# Fitting a nanobody to a DUF2293 protein

The DUF2293 domain-containing protein from Mesorhizobium poses a mixed chemical problem: its helices and loops place nonpolar side chains among acidic and basic ones. A binder must cover greasy surface without burying charges that lack a partner. The structures and binding effects described here are plausible, but all are computed rather than measured.

Target sequence: MTAPTGRRRAIAKALTALLPLAPYADMEKIRTDAGSVHMKTLPPTIAVWLATIAHIRHMHTDYEKLLAEGYDRDSARFFVIEQTNIMLTRWRATRLLDADDEEE

Starting nanobody: QVQLQESGGGLVQAGGSLRLSCAASGFPVSRAGIGWYRQAPGKEREFVAWIDGPGFISYADSVKGRFTISRDNAKNTVYLQMNSLKPEDTAVYYCARGEYDFYELYSYWGQGTQVTVSS

Numbering is sequential along each chain and follows no antibody scheme. Residues belong to the binder unless assigned to the target. Each variant is compared with the parent, the best design so far.

## R31K, E99M and Y103F

Arg31 in CDR1 touches target Phe78. In CDR3, Glu99 forms a salt bridge with target Arg77, and Tyr103 contacts target Asp33 and His38. True or false: R31K, E99M and Y103F together strengthen binding?

Result: False; predicted binding weakens, and no reliable pose emerges. Losing the salt bridge may contribute, but the mutations are not separated.

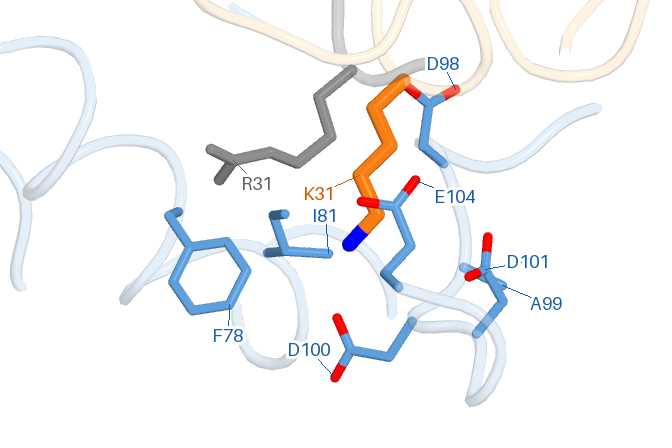
R31K near target Phe78, with the old side chain gray, the new one orange and target residues blue. In every panel, a dashed line is a polar contact in that particular model; the text goes by what most predictions agree on, which may be fewer bonds.

## D101F

Asp101 in CDR3 hydrogen-bonds to target His58 and Tyr63. Should we expect D101F to boost binding?

Result: No, expect a steep decline. The variant cannot be placed confidently. Phenylalanine can make neither hydrogen bond and is probably too bulky for this polar spot.

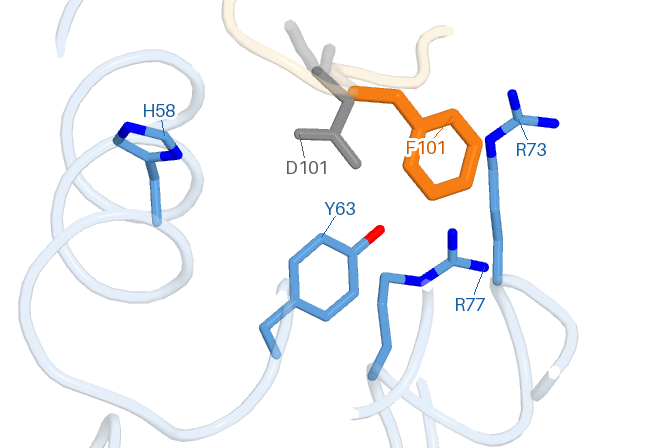
D101F beside target His58, Tyr63 and Arg77.

## F56H and E99R

Phe56 in CDR2 rests against target Arg95, while Glu99 pairs with target Arg77. Is a variant with F56H and E99R likely to gain or lose affinity?

Result: It is predicted to lose a great deal, and its pose is uncertain. Repulsion between Arg99 and target Arg77 is plausible, though His56 may also cost something.

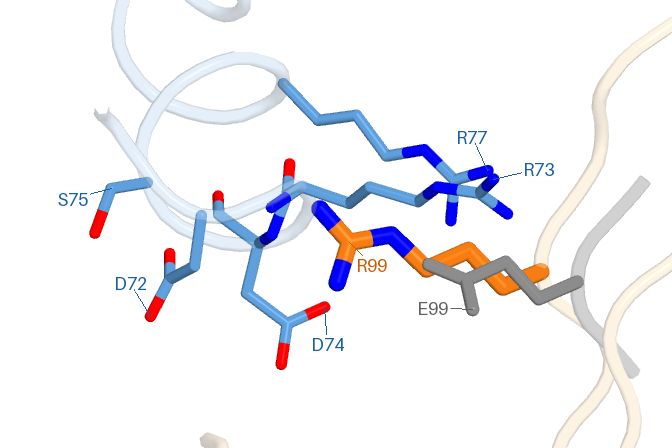
E99R, overlaid on the parent's pose, near target Arg73, Asp74 and Arg77.

## P54A, F102Y and Y103G

Pro54 in CDR2 grazes the target loop from Arg95 to Asp98. In CDR3, Phe102 touches target His58, and Tyr103 target Asp33 and His38. What is the verdict on P54A, F102Y and Y103G?

Result: Indifferent, with no real change predicted, so the parent stays. Tyr102 adds contacts with target Asp33 and His55, perhaps compensating for the missing ring. Gly103 keeps a backbone hydrogen bond to target His38.

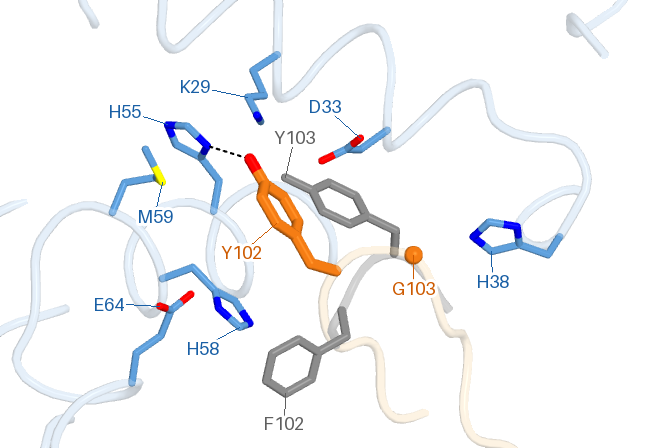
F102Y and Y103G near target Asp33, His38, His55 and His58.

## E99Y

Glu99 pairs with target Arg77 but also lies near the like-charged target Asp74. Would E99Y be worth keeping?

Result: No, predicted binding declines, with no dependable pose. This single mutation suggests that the salt bridge outweighs the nearby repulsion.

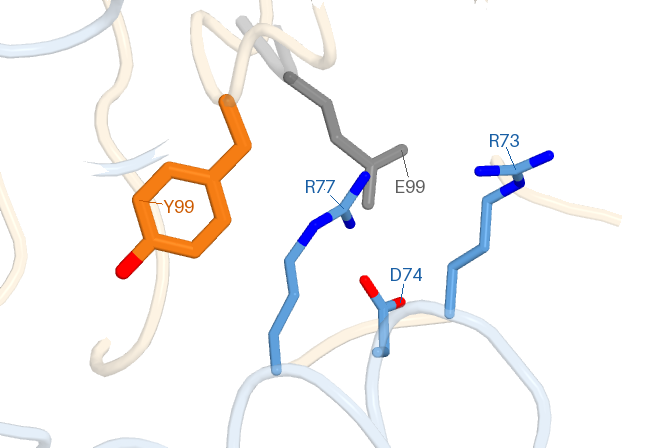
E99Y beside target Asp74 and Arg77.

## S58R and Y100G

Ser58 in CDR2 touches target Ile46. Tyr100 in CDR3 nestles against target Met39, Leu50, Ala51 and Ala54 and hydrogen-bonds to target Asp33. Are S58R and Y100G worth making?

Result: Probably not; binding is predicted to fall sharply, and the pose is unresolved. Glycine would leave that nonpolar pocket empty, and arginine may suit target Ile46 poorly.

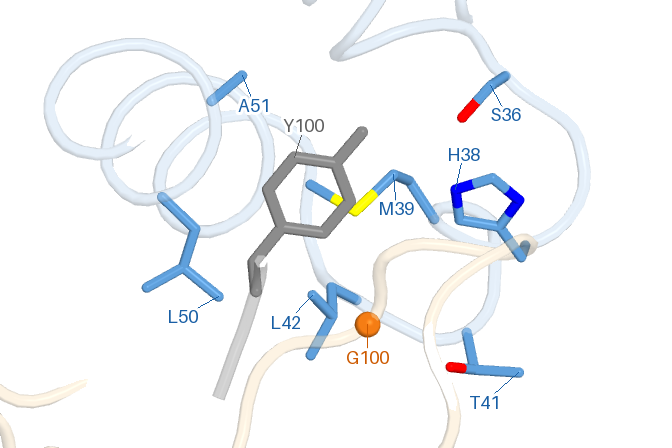
Y100G, overlaid on the parent's pose, near target Met39, Leu50 and Ala51.

## F102Y and Y103G

Phe102 lies against target His58, and Tyr103 meets target Asp33 and His38. True or false: F102Y with Y103G strengthens binding?

Result: False; predicted binding is essentially unchanged. Tyr102 holds the contact with target His58, while Gly103 only brushes target His38. Both mutations could be neutral, or their effects could cancel.

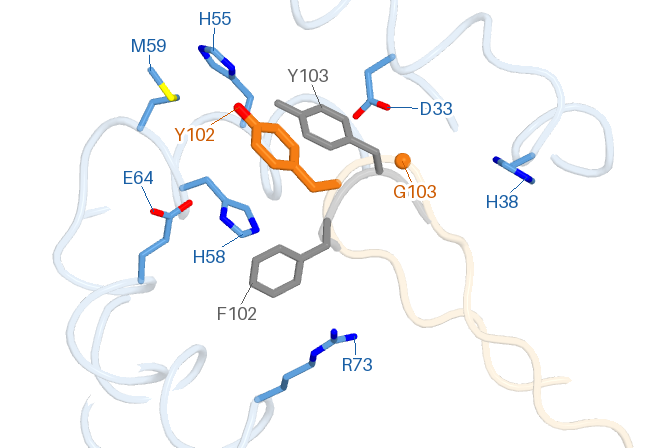
F102Y and Y103G near target Asp33, His38 and His58.

## G98L and Y100F

Gly98 in CDR3 makes no lasting contact. Tyr100 fills the nonpolar pocket and hydrogen-bonds to target Asp33. Should we expect G98L with Y100F to boost binding?

Result: Yes, a large boost is predicted, and this variant becomes the parent. Leu98 reaches target Leu42, and Phe100 keeps the pocket contacts without the hydrogen bond. Framework Tyr37 gains a hydrogen bond to the backbone of target Thr41, and Leu105 meets target Met39. Broader nonpolar burial is a likely reason, though neither mutation is tested alone.

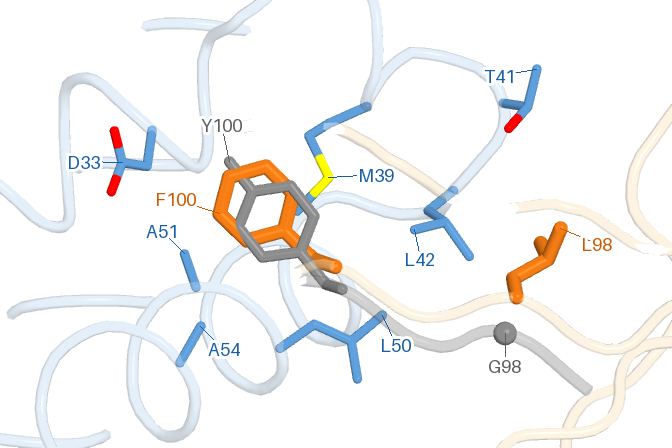
G98L and Y100F among target Met39, Leu42, Leu50 and Ala54.

## P54A

In this parent, Pro54 rests on target Leu97 and Asp98. Is P54A likely to gain or lose affinity?

Result: Likely neither; predicted affinity holds. Ala54 only skims target Leu96 and Asp98, suggesting that the proline's contacts contribute little.

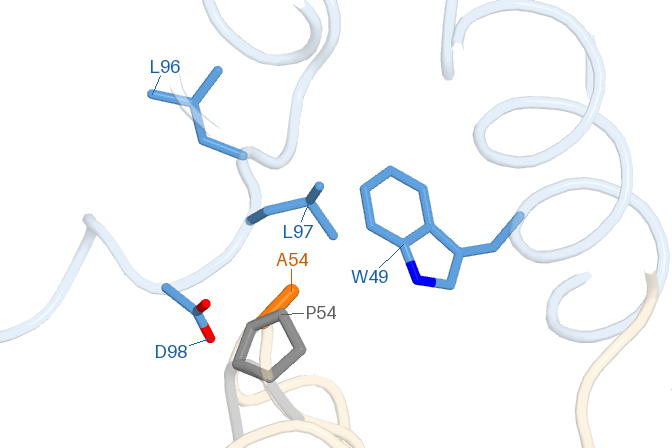
P54A near target Leu96, Leu97 and Asp98.

## W50S and L105I

Trp50 in CDR2 covers target Leu42, Ile46 and Leu50. Leu105 in CDR3 touches target His38, Met39 and Leu42. What is the verdict on W50S with L105I?

Result: Unfavorable, with much weaker predicted binding and no trustworthy pose. Serine probably cannot cover the nonpolar patch as tryptophan does, and isoleucine's different branching may add to the loss.

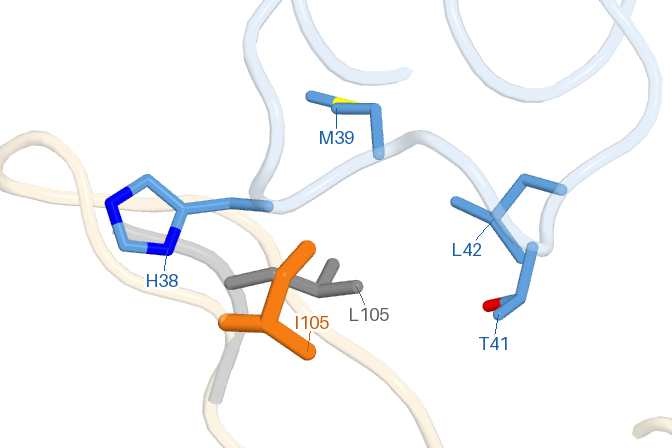
L105I beside target His38, Met39 and Leu42.

## W50A and Y103Q

Trp50 spans that same patch, while Tyr103 leans on target Lys29 and Asp33. Would W50A with Y103Q be worth keeping?

Result: No, predicted binding declines greatly. Ala50 scarcely reaches target Ile46, and Gln103 makes only glancing contacts. Tyr37 and Leu98 also lose their hold on target Thr41 and Leu42. Both variants lacking Trp50 fare badly, which points to its large ring without isolating it.

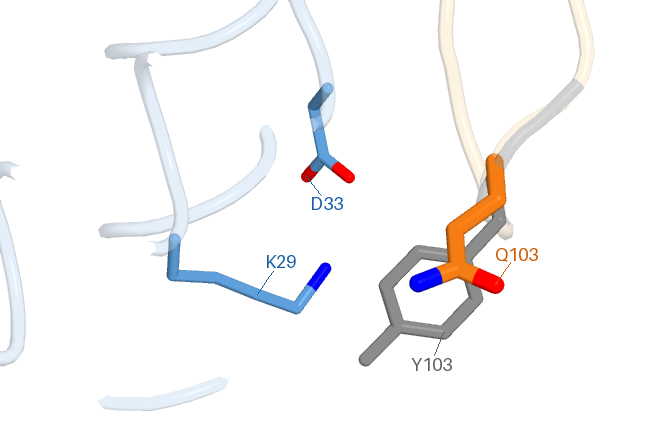
Y103Q near target Lys29 and Asp33.

## F27L and R31H

In CDR1, Phe27 grazes target Asp74 and Arg31 touches target Phe78. Are F27L and R31H worth making?

Result: Not for binding; no change is expected. Leu27 has no stable contact, and His31 trades target Phe78 for a hydrogen bond to target Asp74. These positions seem tolerant.

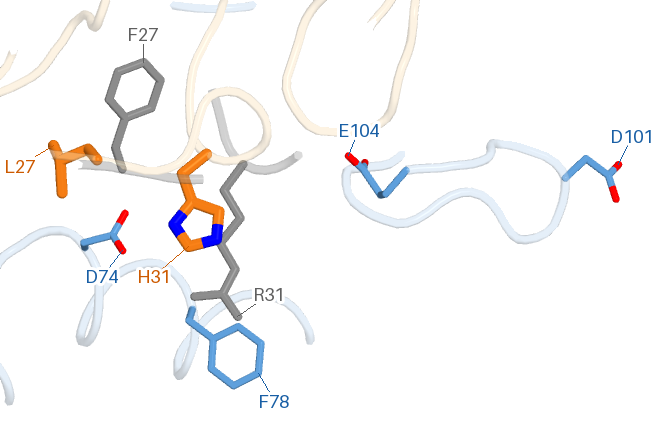
F27L and R31H near target Asp74 and Phe78.

## Y103T

Tyr103 lies against the charged target residues Lys29 and Asp33. True or false: Y103T strengthens binding?

Result: False; computed binding stays about level. Thr103 gives up those contacts and makes a backbone hydrogen bond to target His38, so the ring appears dispensable.

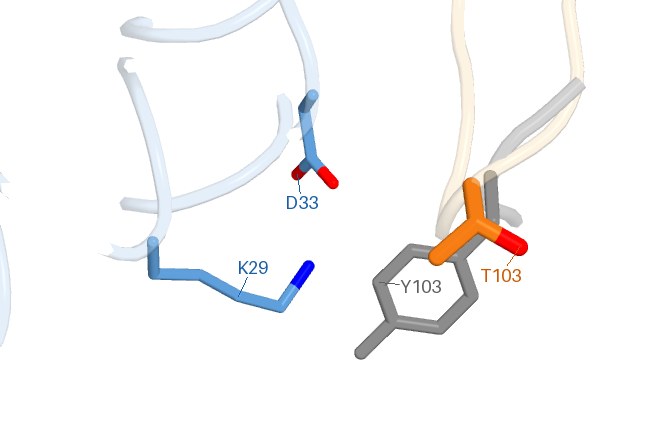
Y103T near target Lys29 and Asp33.

## Y103G

The parent still has Tyr103 against target Lys29 and Asp33. Should we expect Y103G, which removes the side chain, to boost binding?

Result: Yes, a boost is predicted, and this variant becomes the parent. Gly103 merely brushes target His38, so contacts do not explain the gain. Backbone freedom may help CDR3 settle, but context seems to matter: the earlier Gly103 variants, which carry Tyr102 and lack Leu98 and Phe100, show no gain.

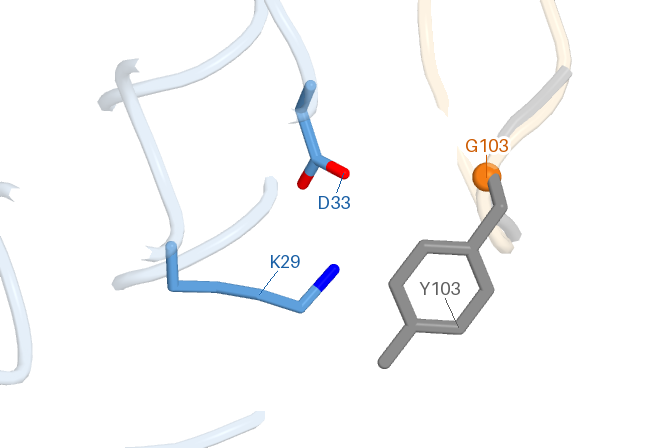
Y103G near target Lys29 and Asp33.

## R97Y, F100L and E104S

In CDR3, Arg97 forms a salt bridge with target Asp74, Phe100 fills the pocket, and Glu104 grazes target His38. Are R97Y, F100L and E104S together likely to raise or lower affinity?

Result: They are predicted to lower it. Tyr97 loses the salt bridge, Leu100 stays in the pocket but no longer reaches target Asp33, and Ser104 remains peripheral. Either loss could matter, even though Arg31 now pairs with target Asp74.

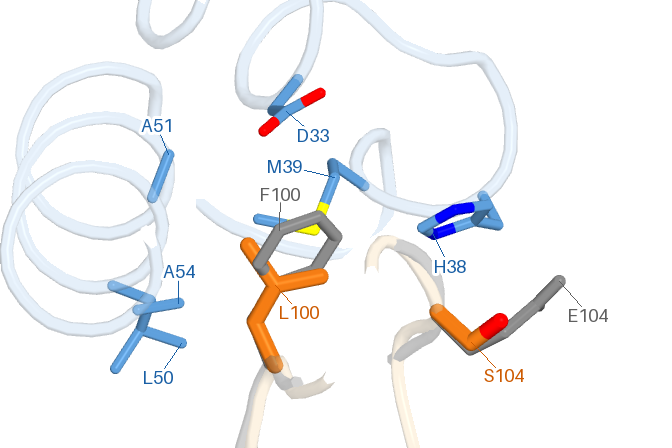
F100L and E104S near target Asp33, His38, Met39 and Leu50.

## R31N, E99D and Y106I

Arg31 touches target Phe78, Glu99 pairs with target Arg77, and Tyr106 in CDR3 hydrogen-bonds to target Arg73. What is the verdict on R31N, E99D and Y106I?

Result: Indifferent, with no real change predicted. Asn31 and Ile106 largely let go of the target, but Asp99 preserves the salt bridge. Charge seems to matter more than length at position 99.

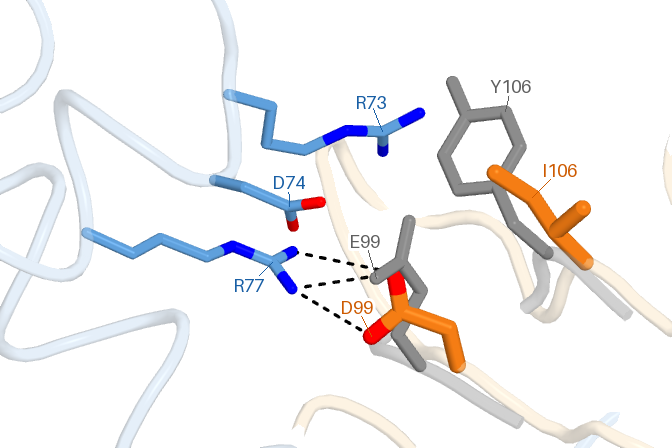
E99D and Y106I beside target Arg73, Asp74 and Arg77.

## P54L, F100Y and E104Y

Pro54 touches target Leu97, Phe100 occupies the pocket, and Glu104 skims target His38. Would P54L, F100Y and E104Y be worth keeping?

Result: Yes, predicted binding improves, and this variant becomes the parent. Leu54 contacts target Ile53 and Leu97, and its backbone hydrogen-bonds to that of target Asp98. Tyr100 stays in the pocket, while Tyr104 hardly touches target His38. Asp52 and Phe56 engage target Trp49, although Asp52 and Arg97 lose their salt bridges. A snugger CDR2 may explain the gain, but no single mutation can be credited.

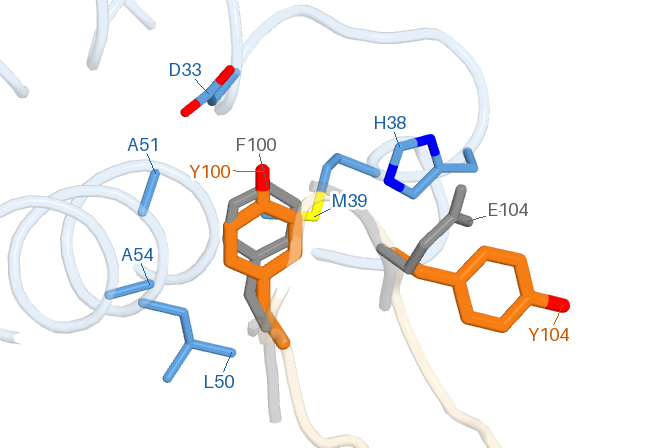
F100Y and E104Y near target His38, Met39, Leu50 and Ala54.

## D52Y, Y100N and G103R

Asp52 in CDR2 hydrogen-bonds to target Trp49, Tyr100 fills the pocket, and the Gly103 backbone bonds to target His38. Are D52Y, Y100N and G103R worth making?

Result: Probably not; a large fall in binding is predicted. Asn100 makes new hydrogen bonds, including to target Asp33 and His38, but these may not repay burying a polar group. Tyr52 and Arg103 lose their predecessors' hydrogen bonds, and Leu54 leaves target Ile53 and Leu97, so the cause may be shared.

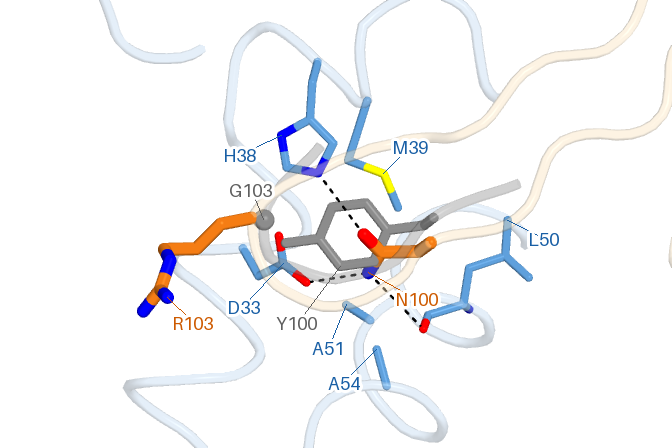
Y100N and G103R near target Asp33, His38 and Leu50.

## G53S and F102Y

Gly53 in CDR2 grazes target Asp98 and Ala99. Phe102 sits against target His58, Leu67 and Arg73. True or false: G53S with F102Y strengthens binding?

Result: False; predicted binding becomes much weaker. Tyr102 retains only target His58, Ser53 barely reaches target Asp98, and Gly103 loses its backbone hydrogen bond. Since earlier variants tolerate Tyr102, either this parent accommodates the hydroxyl less well or serine disturbs the CDR2 turn.

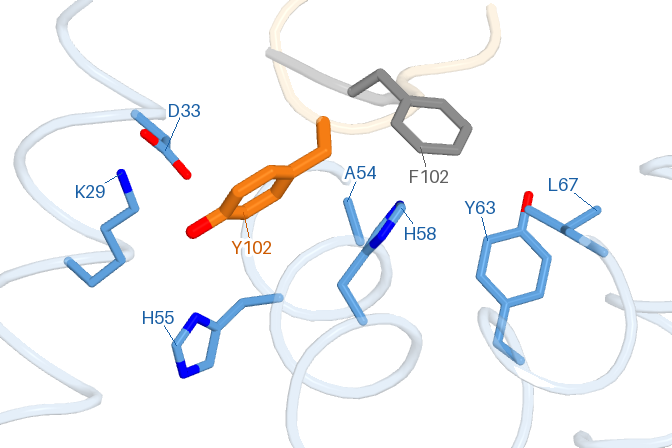
F102Y near target His58, Tyr63 and Leu67.

## The final design

The best design is the variant made with P54L, F100Y and E104Y. Because Tyr100 is restored, it differs from the start by P54L, G98L, Y103G and E104Y. It is predicted to bind far better than the start, and its interface is modelled with confidence.

Final sequence: QVQLQESGGGLVQAGGSLRLSCAASGFPVSRAGIGWYRQAPGKEREFVAWIDGLGFISYADSVKGRFTISRDNAKNTVYLQMNSLKPEDTAVYYCARLEYDFGYLYSYWGQGTQVTVSS

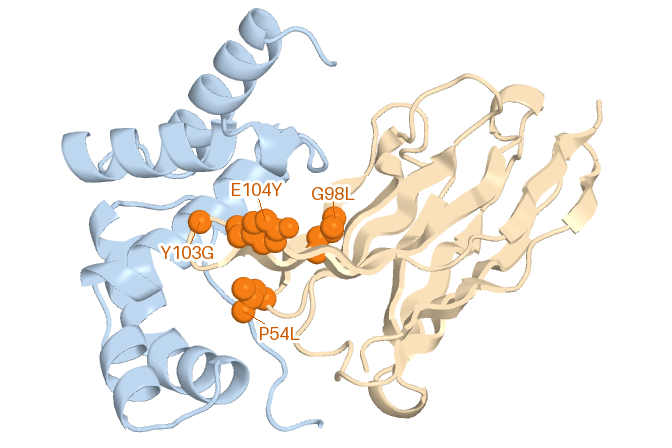
The final complex, with the target pale blue, the binder pale orange and side chains that differ from the start as orange spheres.

## What this target wants from a binder

The predictions favor broad nonpolar coverage of the target surface around Met39, Leu42, Ile46 and Leu50. The binder supplies it with Trp50, Leu98, Leu105 and a phenylalanine or tyrosine at position 100. Leu54 and Phe56 extend the coverage toward target Trp49 and Ile53. Support for these choices comes from contacts and combined mutations, so their individual shares are uncertain.

Single mutations give clearer support for an acidic residue at position 99, facing target Arg77, and for Asp101, which hydrogen-bonds to target His58 and Tyr63. Glycine is favored at position 103, at least in a loop carrying Leu98 and Phe102, while positions 27, 31 and 106 appear more forgiving.

The predictions argue against shrinking Trp50, putting a small residue at position 100, removing the charge at 99, replacing Asp101 with a nonpolar ring, or combining Ser53 with Tyr102.